The target was a DUF5751 domain-containing protein from Sulfolobaceae, possibly a single domain of it: MPYKNILTLISVNNDNFENYFRKIFLDVRSSGSKKTTINVFTEIQYQELVTLIREALLENIDIGYELFLWKKNEVDIFLKNLEKSEVDGLLVYCDDENKVFMSKIVDNLPTAIKRNLIKDFCRKLS

The starting binder was a nanobody (VHH): QVQLQESGGGLVQPGGSLRLSCAASGFTSDDLFMSWVRQAPGEGREWVSAIEGSSGKTYYADSVKGRFTIARDNVKNTLYLLMDSLKSDDTAVYYCARLVENKERRHIPYIWGQGTQVTVSS

Computed backbone of the complex, before any changes:
């Protein structure tokens, strides 16, 4: 059974996590995927993160999601650990305050992953 | 390795009751959520109920609210689903799922059980 595994990157302020996670799950479903690895760049602990997004997680438990947490100073470690990923889609999310940070991550992704960009919600500058 | 095993399913008449159990073994991490998810034939998985690990706050899908009760026993490391007033629409395989923090501290996987069949028919 072939499923696409979508790599999802997100960095947003704490008050935005619930709305952005709901958007992630809508976009994963629209792509025809039931699997995503969500990499969250944040300074908060995962207990606090899960509390902030609990309703989105529960309503979308049928999607095979995994969460990874990274501090913002851990981008190099994140990039090193992307090796051997079975990723065939890329989703990127950030709010205005995290645009520069996320742009630097995306620019340093392996070319094979960047080719699979489905949607980038960080580059909606006016 | 962490394993979850559901039990307590079976055949029941409409209006009947069942208690599902989910025993966990091998856990050394804190649970963030413990939940029940069901899948009817030919359909996607539907979340049913959850309990938050830290607060103990409970959550129910609208389709089961008032009829189902989630509970846990931390001493036995067991999650329960008490199902009352069962309807034919409740027929499904019921899975126990737990969102756990692993010891690597950055990966938060869902751990799934094997499922237990609940059949509600006259």
């Amino acid at each position: 059974m072939p499923y696409k595994n979508i790599l999802t990157l997100i960095s947003v302020n704490n008050d935005n996590f619930e709305n952005y996670f709901r958007k992630i799950f809508l976009d994963v479903r629209s792509s025809g995927s039931k699997k995503t690895t969500i990499n969250v760049f944040t300074e908060i602990q995962y207990q606090e993160l899960v509390t902030l997004i609990r309703e989105a997680l529960l309503e979308n438990i049928d999607i095979g999601y995994e969460l990874f947490l990274w501090k913002k100073n851990e981008v190099d470690i994140f990039l090193k650990n992307l090796e051997k990923s079975e990723v065939d889609g890329l989703l990127v999310y950030c709010d205005d305050e995290n645009k520069v940070f996320m742009s630097k991550i995306v620019d340093n992704l392996p070319t094979a992953i960047k080719r699979n960009l489905i949607k980038d919600f960080c580059r909606k500058l006016s | 390795q962490v394993q979850l095993q559901e039990s307590g399913g079976g055949l029941v008449q409409p209006g009947g009751s069942l208690r599902l159990s989910c025993a966990a073994s091998g856990f050394t991490s804190d649970d963030l959520f413990m939940s029940w998810v069901r899948q009817a034939p030919g359909e996607g998985r539907e979340w049913v109920s959850a309990i938050e690990g830290s607060s103990g706050k409970t959550y129910y899908a609208d389709s089961v609210k008032g009829r189902f009760t989630i509970a846990r026993d931390n001493v036995k490391n067991t999650l329960y689903l008490l199902m009352d007033s069962l309807k034919s629409d409740d027929t499904a395989v019921y899975y126990c799922a737990r969102l756990v923090e692993n010891k690597e501290r950055r990966h938060i996987p869902y751990i799934w059980g094997q499922g237990t069949q609940v059949t509600v028919s006259s």

The site combined a helical surface, bearing target Tyr46, Val50, Arg54, Leu58 and Ile61, with a strand from Tyr65 to Trp70. The binder's CDR3 made backbone hydrogen bonds to that strand at Leu67 and Leu69, while CDR1, CDR2 and the framework met the helical surface. Numbering is sequential along each chain and follows no antibody scheme. Every verdict on binding came from a predicted interface, so neither structures nor outcomes were measured.

## Design 1: Ser29Phe

Given Ser29Phe, the model expected weaker binding than for the starting baseline. Ser29, in CDR1, had no stable contact with the target, and the variant could not be placed reliably, so contacts did not explain the loss.

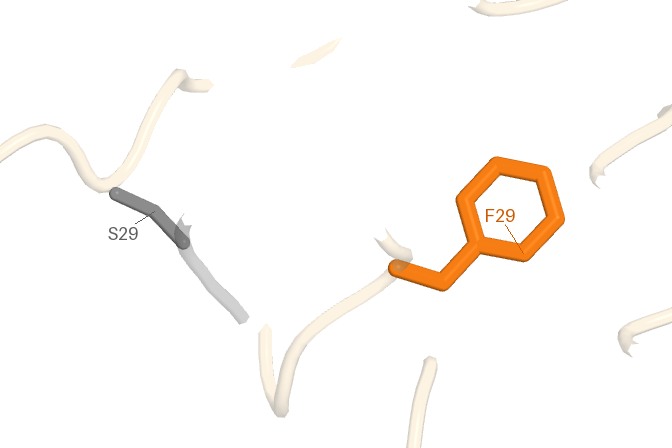
Ser29Phe overlaid on the earlier pose, with the old side chain gray and the new one orange; target residues, blue in close-ups, are too distant to appear. Here and below, any dashes link polar atoms that lie close in one sampled model; some don't hold up in repeat predictions, and the text doesn't count them.

## Design 2: Arg106Asp

Arg106Asp seemed to hurt predicted binding. In CDR3, Arg106 had hydrogen-bonded to the backbone of target Leu69, rested against Trp70 and formed a salt bridge with Glu74. The variant had no dependable pose, though repulsion between aspartate and Glu74 was a plausible cause.

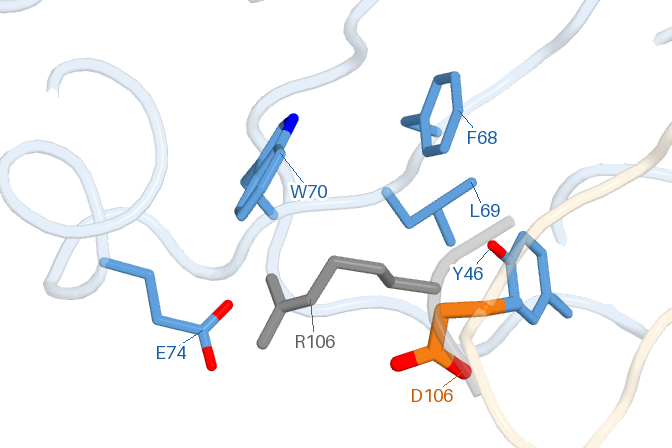
Arg106Asp with target Tyr46, Phe68, Leu69, Trp70 and Glu74.

## Design 3: Phe33Asp

Per the model, binding after Phe33Asp fell below the baseline. This CDR1 ring had covered target Val50 and Arg54. Aspartate could not be positioned with confidence, but a charge may have been costly on this partly hydrophobic surface.

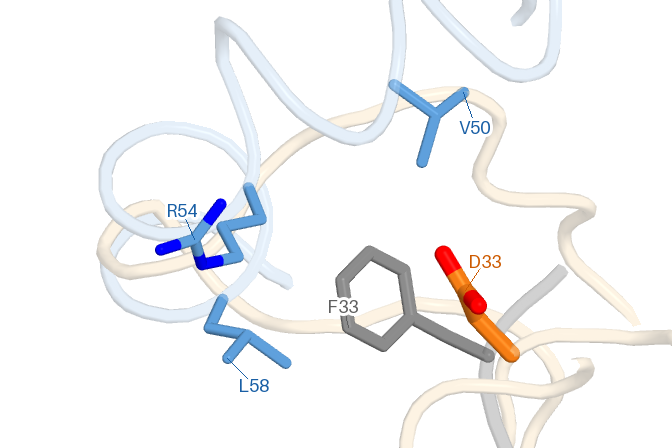
Phe33Asp overlaid on the earlier pose, with target Val50, Arg54 and Leu58.

## Design 4: Gly53Ala and Tyr110Ile

Given Gly53Ala and Tyr110Ile, the model expected greatly improved binding, and this design became the baseline. CDR2 position 53 made no lasting contact before or after. In CDR3, Ile110 kept tyrosine's contacts with target Ile61 and Tyr65 and added Gly64.

Binder Arg45 gained a hydrogen bond to the backbone of target Asp62, while binder Trp47 and Leu99 reached target Ile61 and Leu57, respectively. Binder Leu32, Phe33 and Val37 lost their respective contacts with target Gln47, Val50 and Ile61. The smaller isoleucine may have let the binder settle differently, but neither change was tested alone.

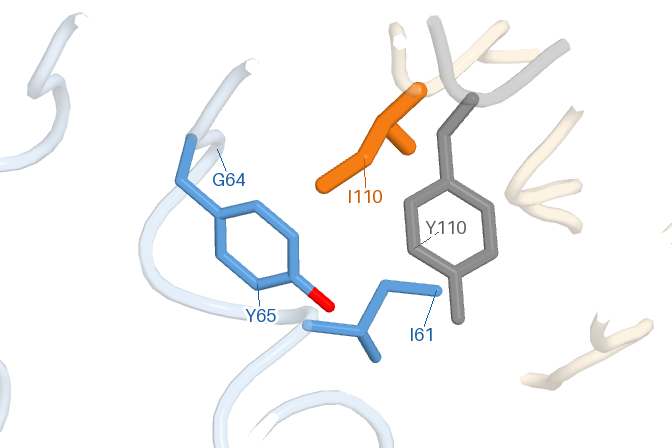
Tyr110Ile with target Ile61, Gly64 and Tyr65.

## Design 5: Arg106Leu

Arg106Leu appeared to weaken modelled binding. Leucine preserved the backbone hydrogen bond with target Leu69 and lay against Tyr46 and Leu69, but gave up Trp70 and the Glu74 salt bridge. Hydrophobic contact apparently could not replace arginine's reach and charge.

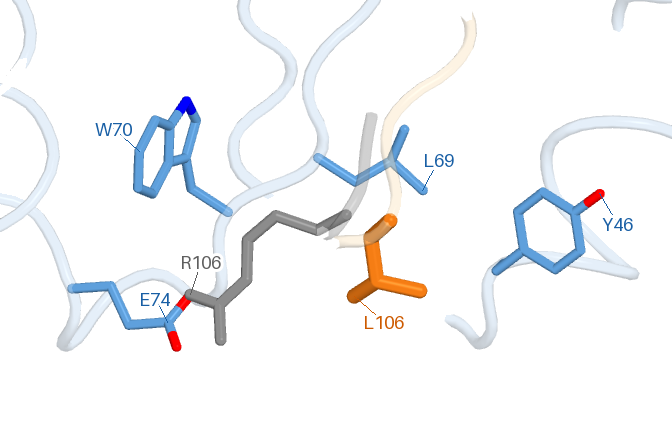
Arg106Leu with target Tyr46, Leu69, Trp70 and Glu74.

## Design 6: Ser35Thr and Arg105Trp

Computed binding moved downward after Ser35Thr and Arg105Trp. In CDR1, Thr35 pressed against target Ile61, which serine had only grazed. In CDR3, Trp105 brushed target Phe68, whereas arginine had no regular partner. Binder Trp47 lost target Ile61, binder Arg106 lost target Trp70, and binder Glu101 lost its hydrogen bond to target Tyr46. Either larger side chain could have disturbed these contacts.

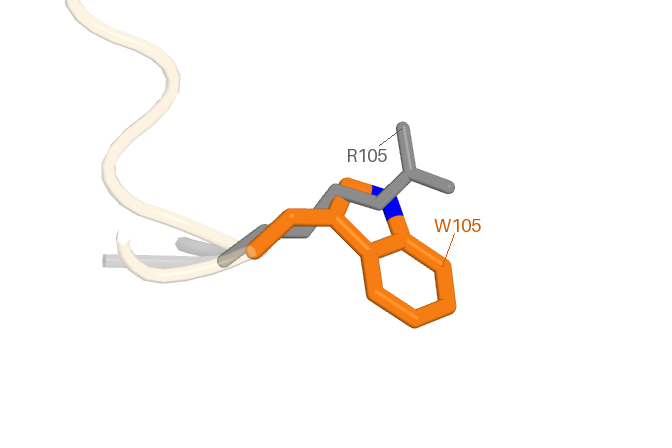
Arg105Trp, with no target residue near enough to draw.

## Design 7: Lys103Arg

Given Lys103Arg, the model expected essentially unaltered binding, and the baseline stayed. This CDR3 lysine had skimmed target Tyr46 and Gln47, and arginine skimmed only Tyr46. Exchanging positive residues at the rim seemed to matter little, even though binder Trp47 gained target Asp62 and binder Arg106 lost target Trp70.

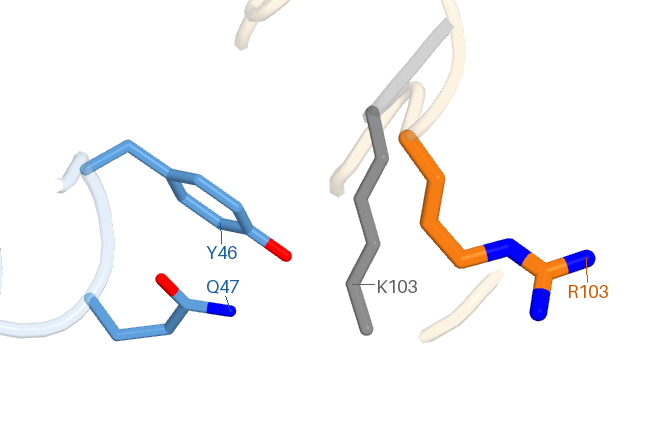
Lys103Arg with target Tyr46 and Gln47.

## Design 8: Ile108Val and Ile110Val

Together, Ile108Val and Ile110Val seemed to hurt predicted binding. In CDR3, Val108 kept the backbone hydrogen bond with target Leu67, but its packing shifted from Leu67 to Tyr46. Binder Val110 held target Ile61 and Tyr65 but lost Gly64. Hydrogen bonds from binder Arg45 and Glu101 to target Asp62 and Tyr46 also disappeared. Removing a carbon from each side chain probably loosened the fit, though their shares were not separable.

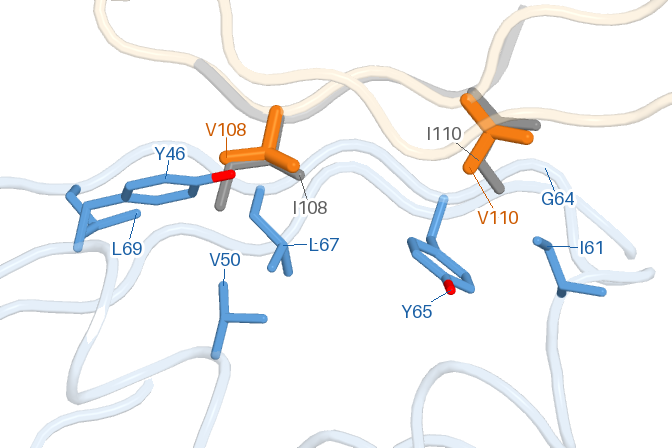
Ile108Val and Ile110Val with target residues including Tyr46, Ile61, Gly64, Tyr65 and Leu67.

## Design 9: Arg106Leu and Ile110Val

Per the model, binding after Arg106Leu and Ile110Val dropped far below the baseline. Binder Leu106 touched only target Tyr46, losing Leu69, Trp70 and Glu74, and binder Val110 had no persistent contact. Since Arg106Leu alone had cost less, shortening residue 110 appeared to add to the damage, perhaps by weakening a second CDR3 anchor.

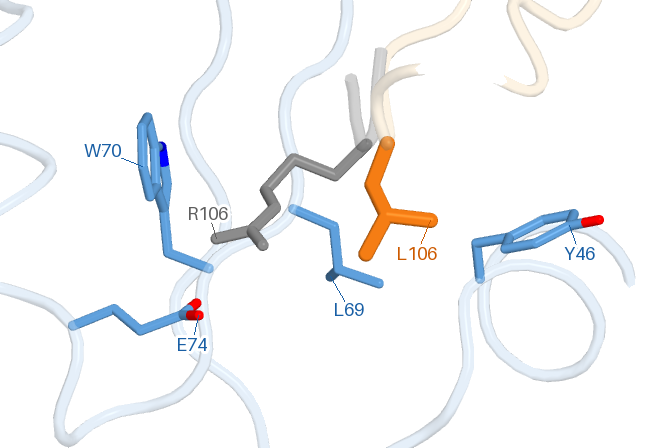
Arg106Leu with target Tyr46, Leu69, Trp70 and Glu74.

## Design 10: Ile110Asn

Given Ile110Asn, the model expected diminished binding. Asparagine traded packing against target Ile61, Gly64 and Tyr65 for a hydrogen bond to the Ile61 backbone. An amide must shed water to enter an interface, and this bond probably did not repay that cost and the lost packing.

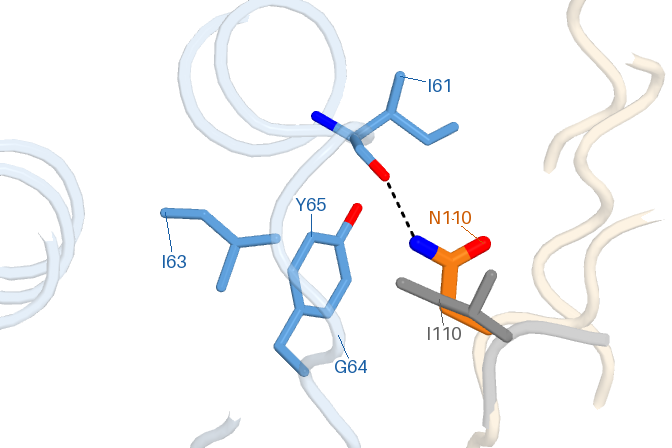
Ile110Asn with target Ile61, Ile63, Gly64 and Tyr65.

## Design 11: Phe33Trp

Phe33Trp seemed to hurt predicted binding badly. Both rings lay against target Arg54 and Leu58, while binder Ile110 lost target Gly64. These contacts hardly explained so large a drop, although the bulkier indole may have crowded the helix.

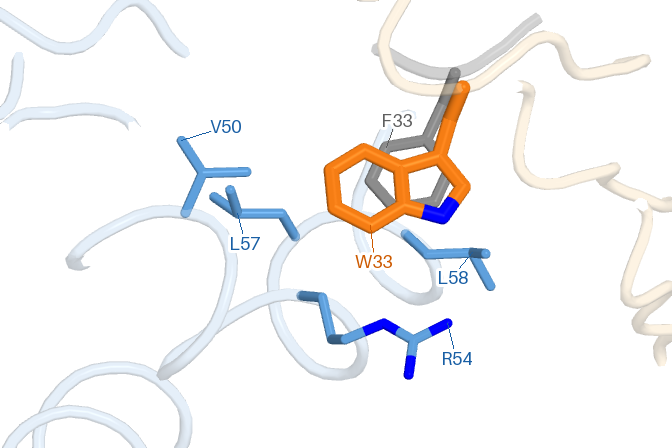
Phe33Trp with target Val50, Arg54, Leu57 and Leu58.

## Design 12: Phe33Val

Modelled binding moved upward after Phe33Val, which joined the baseline. Valine kept target Leu58 and released Arg54. Framework Trp47 left target Ile61, but gained a hydrogen bond to the Leu58 backbone and contacts with Glu59 and Asp62. Binder Arg106 lost target Trp70. A compact hydrophobic side chain may have let the framework sit closer to the helix.

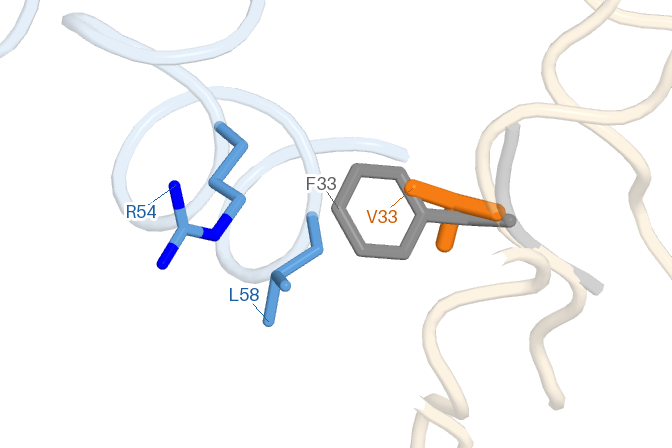
Phe33Val with target Arg54 and Leu58.

## Design 13: Val33Trp and Glu101Pro

Given Val33Trp and Glu101Pro, the model expected poorer binding. Binder Trp33 met target Val50 and Arg54 instead of Leu58. In CDR3, Pro101 still touched target Tyr46 but lacked glutamate's hydrogen bond, although binder Arg105 supplied one. Target Arg54 lost its salt bridge with binder Glu52 and came near the similarly charged binder Lys57. Either tryptophan's bulk or proline's rigidity could have contributed.

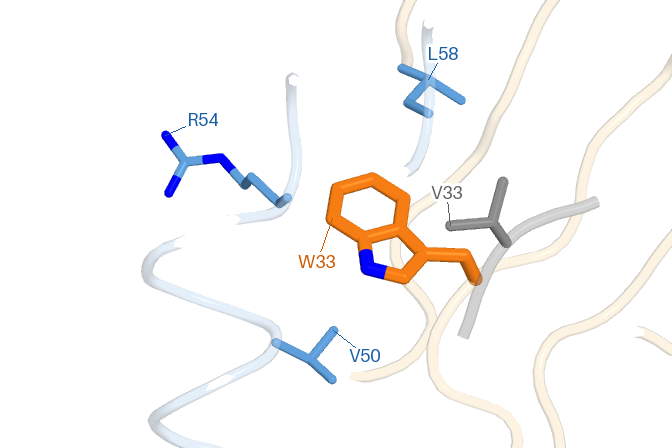
Val33Trp with target Val50, Arg54 and Leu58.

## Design 14: Ile110Asn

On the baseline carrying Val33, Ile110Asn appeared to weaken computed binding severely. Asparagine retained target Tyr65 but lost Ile61 and Gly64. Binder Arg45 stopped packing against target Asp62, and binder Trp47 lost target Glu59 and its hydrogen bond to Leu58. This suggested that Ile110 also helped hold the framework in place.

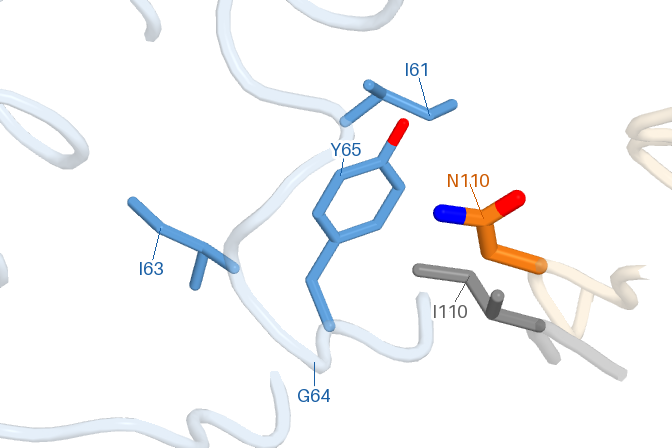
Ile110Asn with target Ile61, Ile63, Gly64 and Tyr65.

## Design 15: Tyr59Asp

Per the model, binding after Tyr59Asp fell steeply. The CDR2 tyrosine had rested on target Glu55 and Leu58, whereas aspartate held neither. Binder Ser35 and Val37 lost target Ile61 and Asp62, and binder Trp47 lost its hydrogen bond to target Leu58. Removing the ring and placing a negative charge near target Glu55 were both plausible causes.

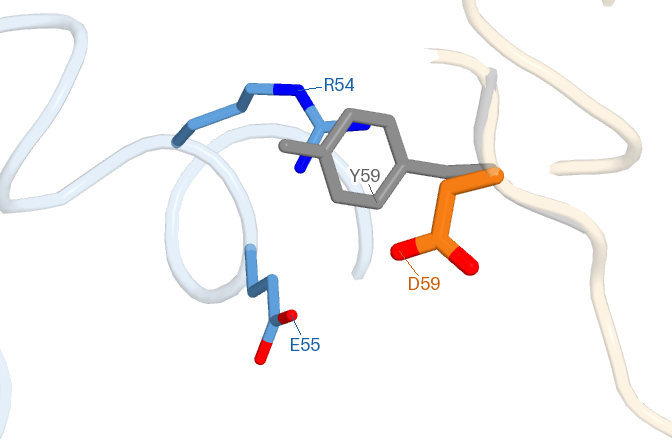
Tyr59Asp, with the old binder overlaid on the new pose, beside target Arg54 and Glu55.

## Design 16: Pro109Phe

Given Pro109Phe, the model expected improved binding, and the change entered the baseline. This CDR3 proline had grazed target Glu66, and phenylalanine only brushed Tyr65 and Glu66. Binder Val33 replaced Ser35 against target Ile61, and binder Arg106 gained target Tyr46. The ring's own contacts explained little; removing proline may have relaxed the backbone between binder Ile108 and Ile110.

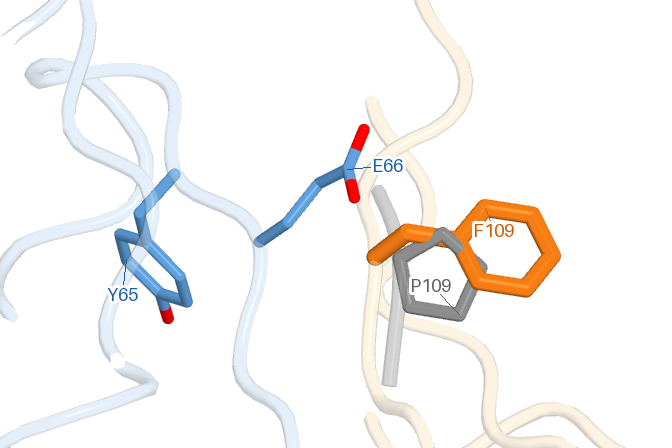
Pro109Phe with target Tyr65 and Glu66.

## Design 17: Ile110Met

Ile110Met seemed to hurt predicted binding. Methionine still met target Ile61, Gly64 and Tyr65. However, binder Arg45 lost a hydrogen bond to the backbone of target Ile63, and binder Trp47 and Trp112 lost target Glu59 and Ile61. The flexible, unbranched chain perhaps supported the surrounding interface less well than isoleucine.

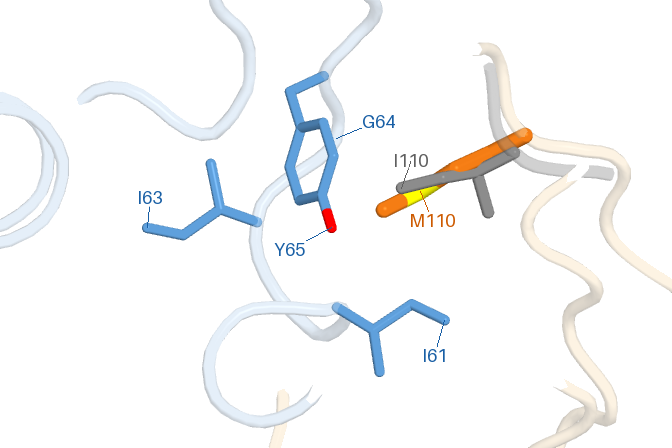
Ile110Met with target Ile61, Ile63, Gly64 and Tyr65.

## Design 18: Val33Ile and Arg106Ser

Modelled binding moved sharply downward after Val33Ile and Arg106Ser. Binder Ile33 kept target Leu58 but lost Ile61. Binder Ser106 kept its backbone bond and packing with target Leu69 but lost Tyr46 and the Glu74 salt bridge. Binder Arg45 also lost hydrogen bonds to the backbones of target Lys34 and Ile63, and binder Ile108 stopped packing against target Leu67. The result fitted earlier losses of Arg106, but neither change was isolated.

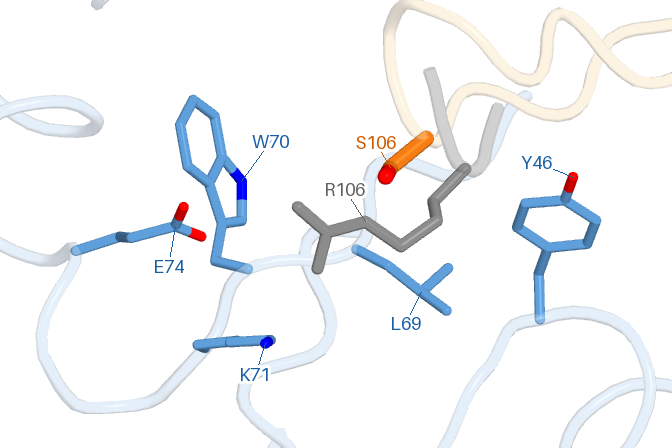
Arg106Ser with target Tyr46, Leu69, Trp70, Lys71 and Glu74.

## The best design and what the predictions favored

Design 16 was the best overall, carrying Phe33Val, Gly53Ala, Pro109Phe and Tyr110Ile. It had a confidently modelled interface and far better predicted binding than the start.

Its sequence was: QVQLQESGGGLVQPGGSLRLSCAASGFTSDDLVMSWVRQAPGEGREWVSAIEASSGKTYYADSVKGRFTIARDNVKNTLYLLMDSLKSDDTAVYYCARLVENKERRHIFIIWGQGTQVTVSS

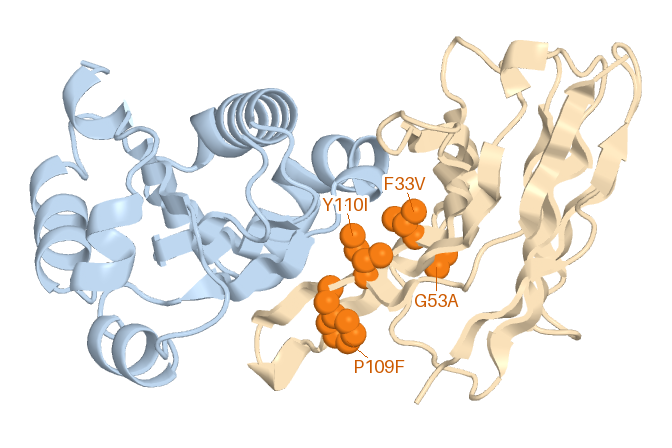
The whole final complex, with the target pale blue, the binder pale orange and side chains that differ from the start as orange spheres.

The predictions favored a CDR3 paired with the target strand, with binder Arg106 and Ile108 making backbone hydrogen bonds to target Leu69 and Leu67. Arginine at 106 also reached target Glu74, and every design replacing it fared worse. At binder position 110, isoleucine best suited the patch of target Ile61, Gly64 and Tyr65. Asparagine, methionine and the designs with valine there fell short, suggesting that shape mattered along with hydrophobicity. Phenylalanine was preferred to proline at 109, while the contribution of Ala53 remained unknown.

Against the helical surface, the predictions favored compact, hydrophobic valine at binder position 33 and aromatic tyrosine at 59, both on target Leu58. Framework Arg45 and Trp47 hydrogen-bonded to the target backbone, and binder Glu52 and Glu101 engaged target Arg54 and Tyr46, though none of these was changed alone. The clearest things to avoid in the binder, by prediction, were tryptophan at 33, aspartate at 33, 59 or 106, and polar asparagine at 110.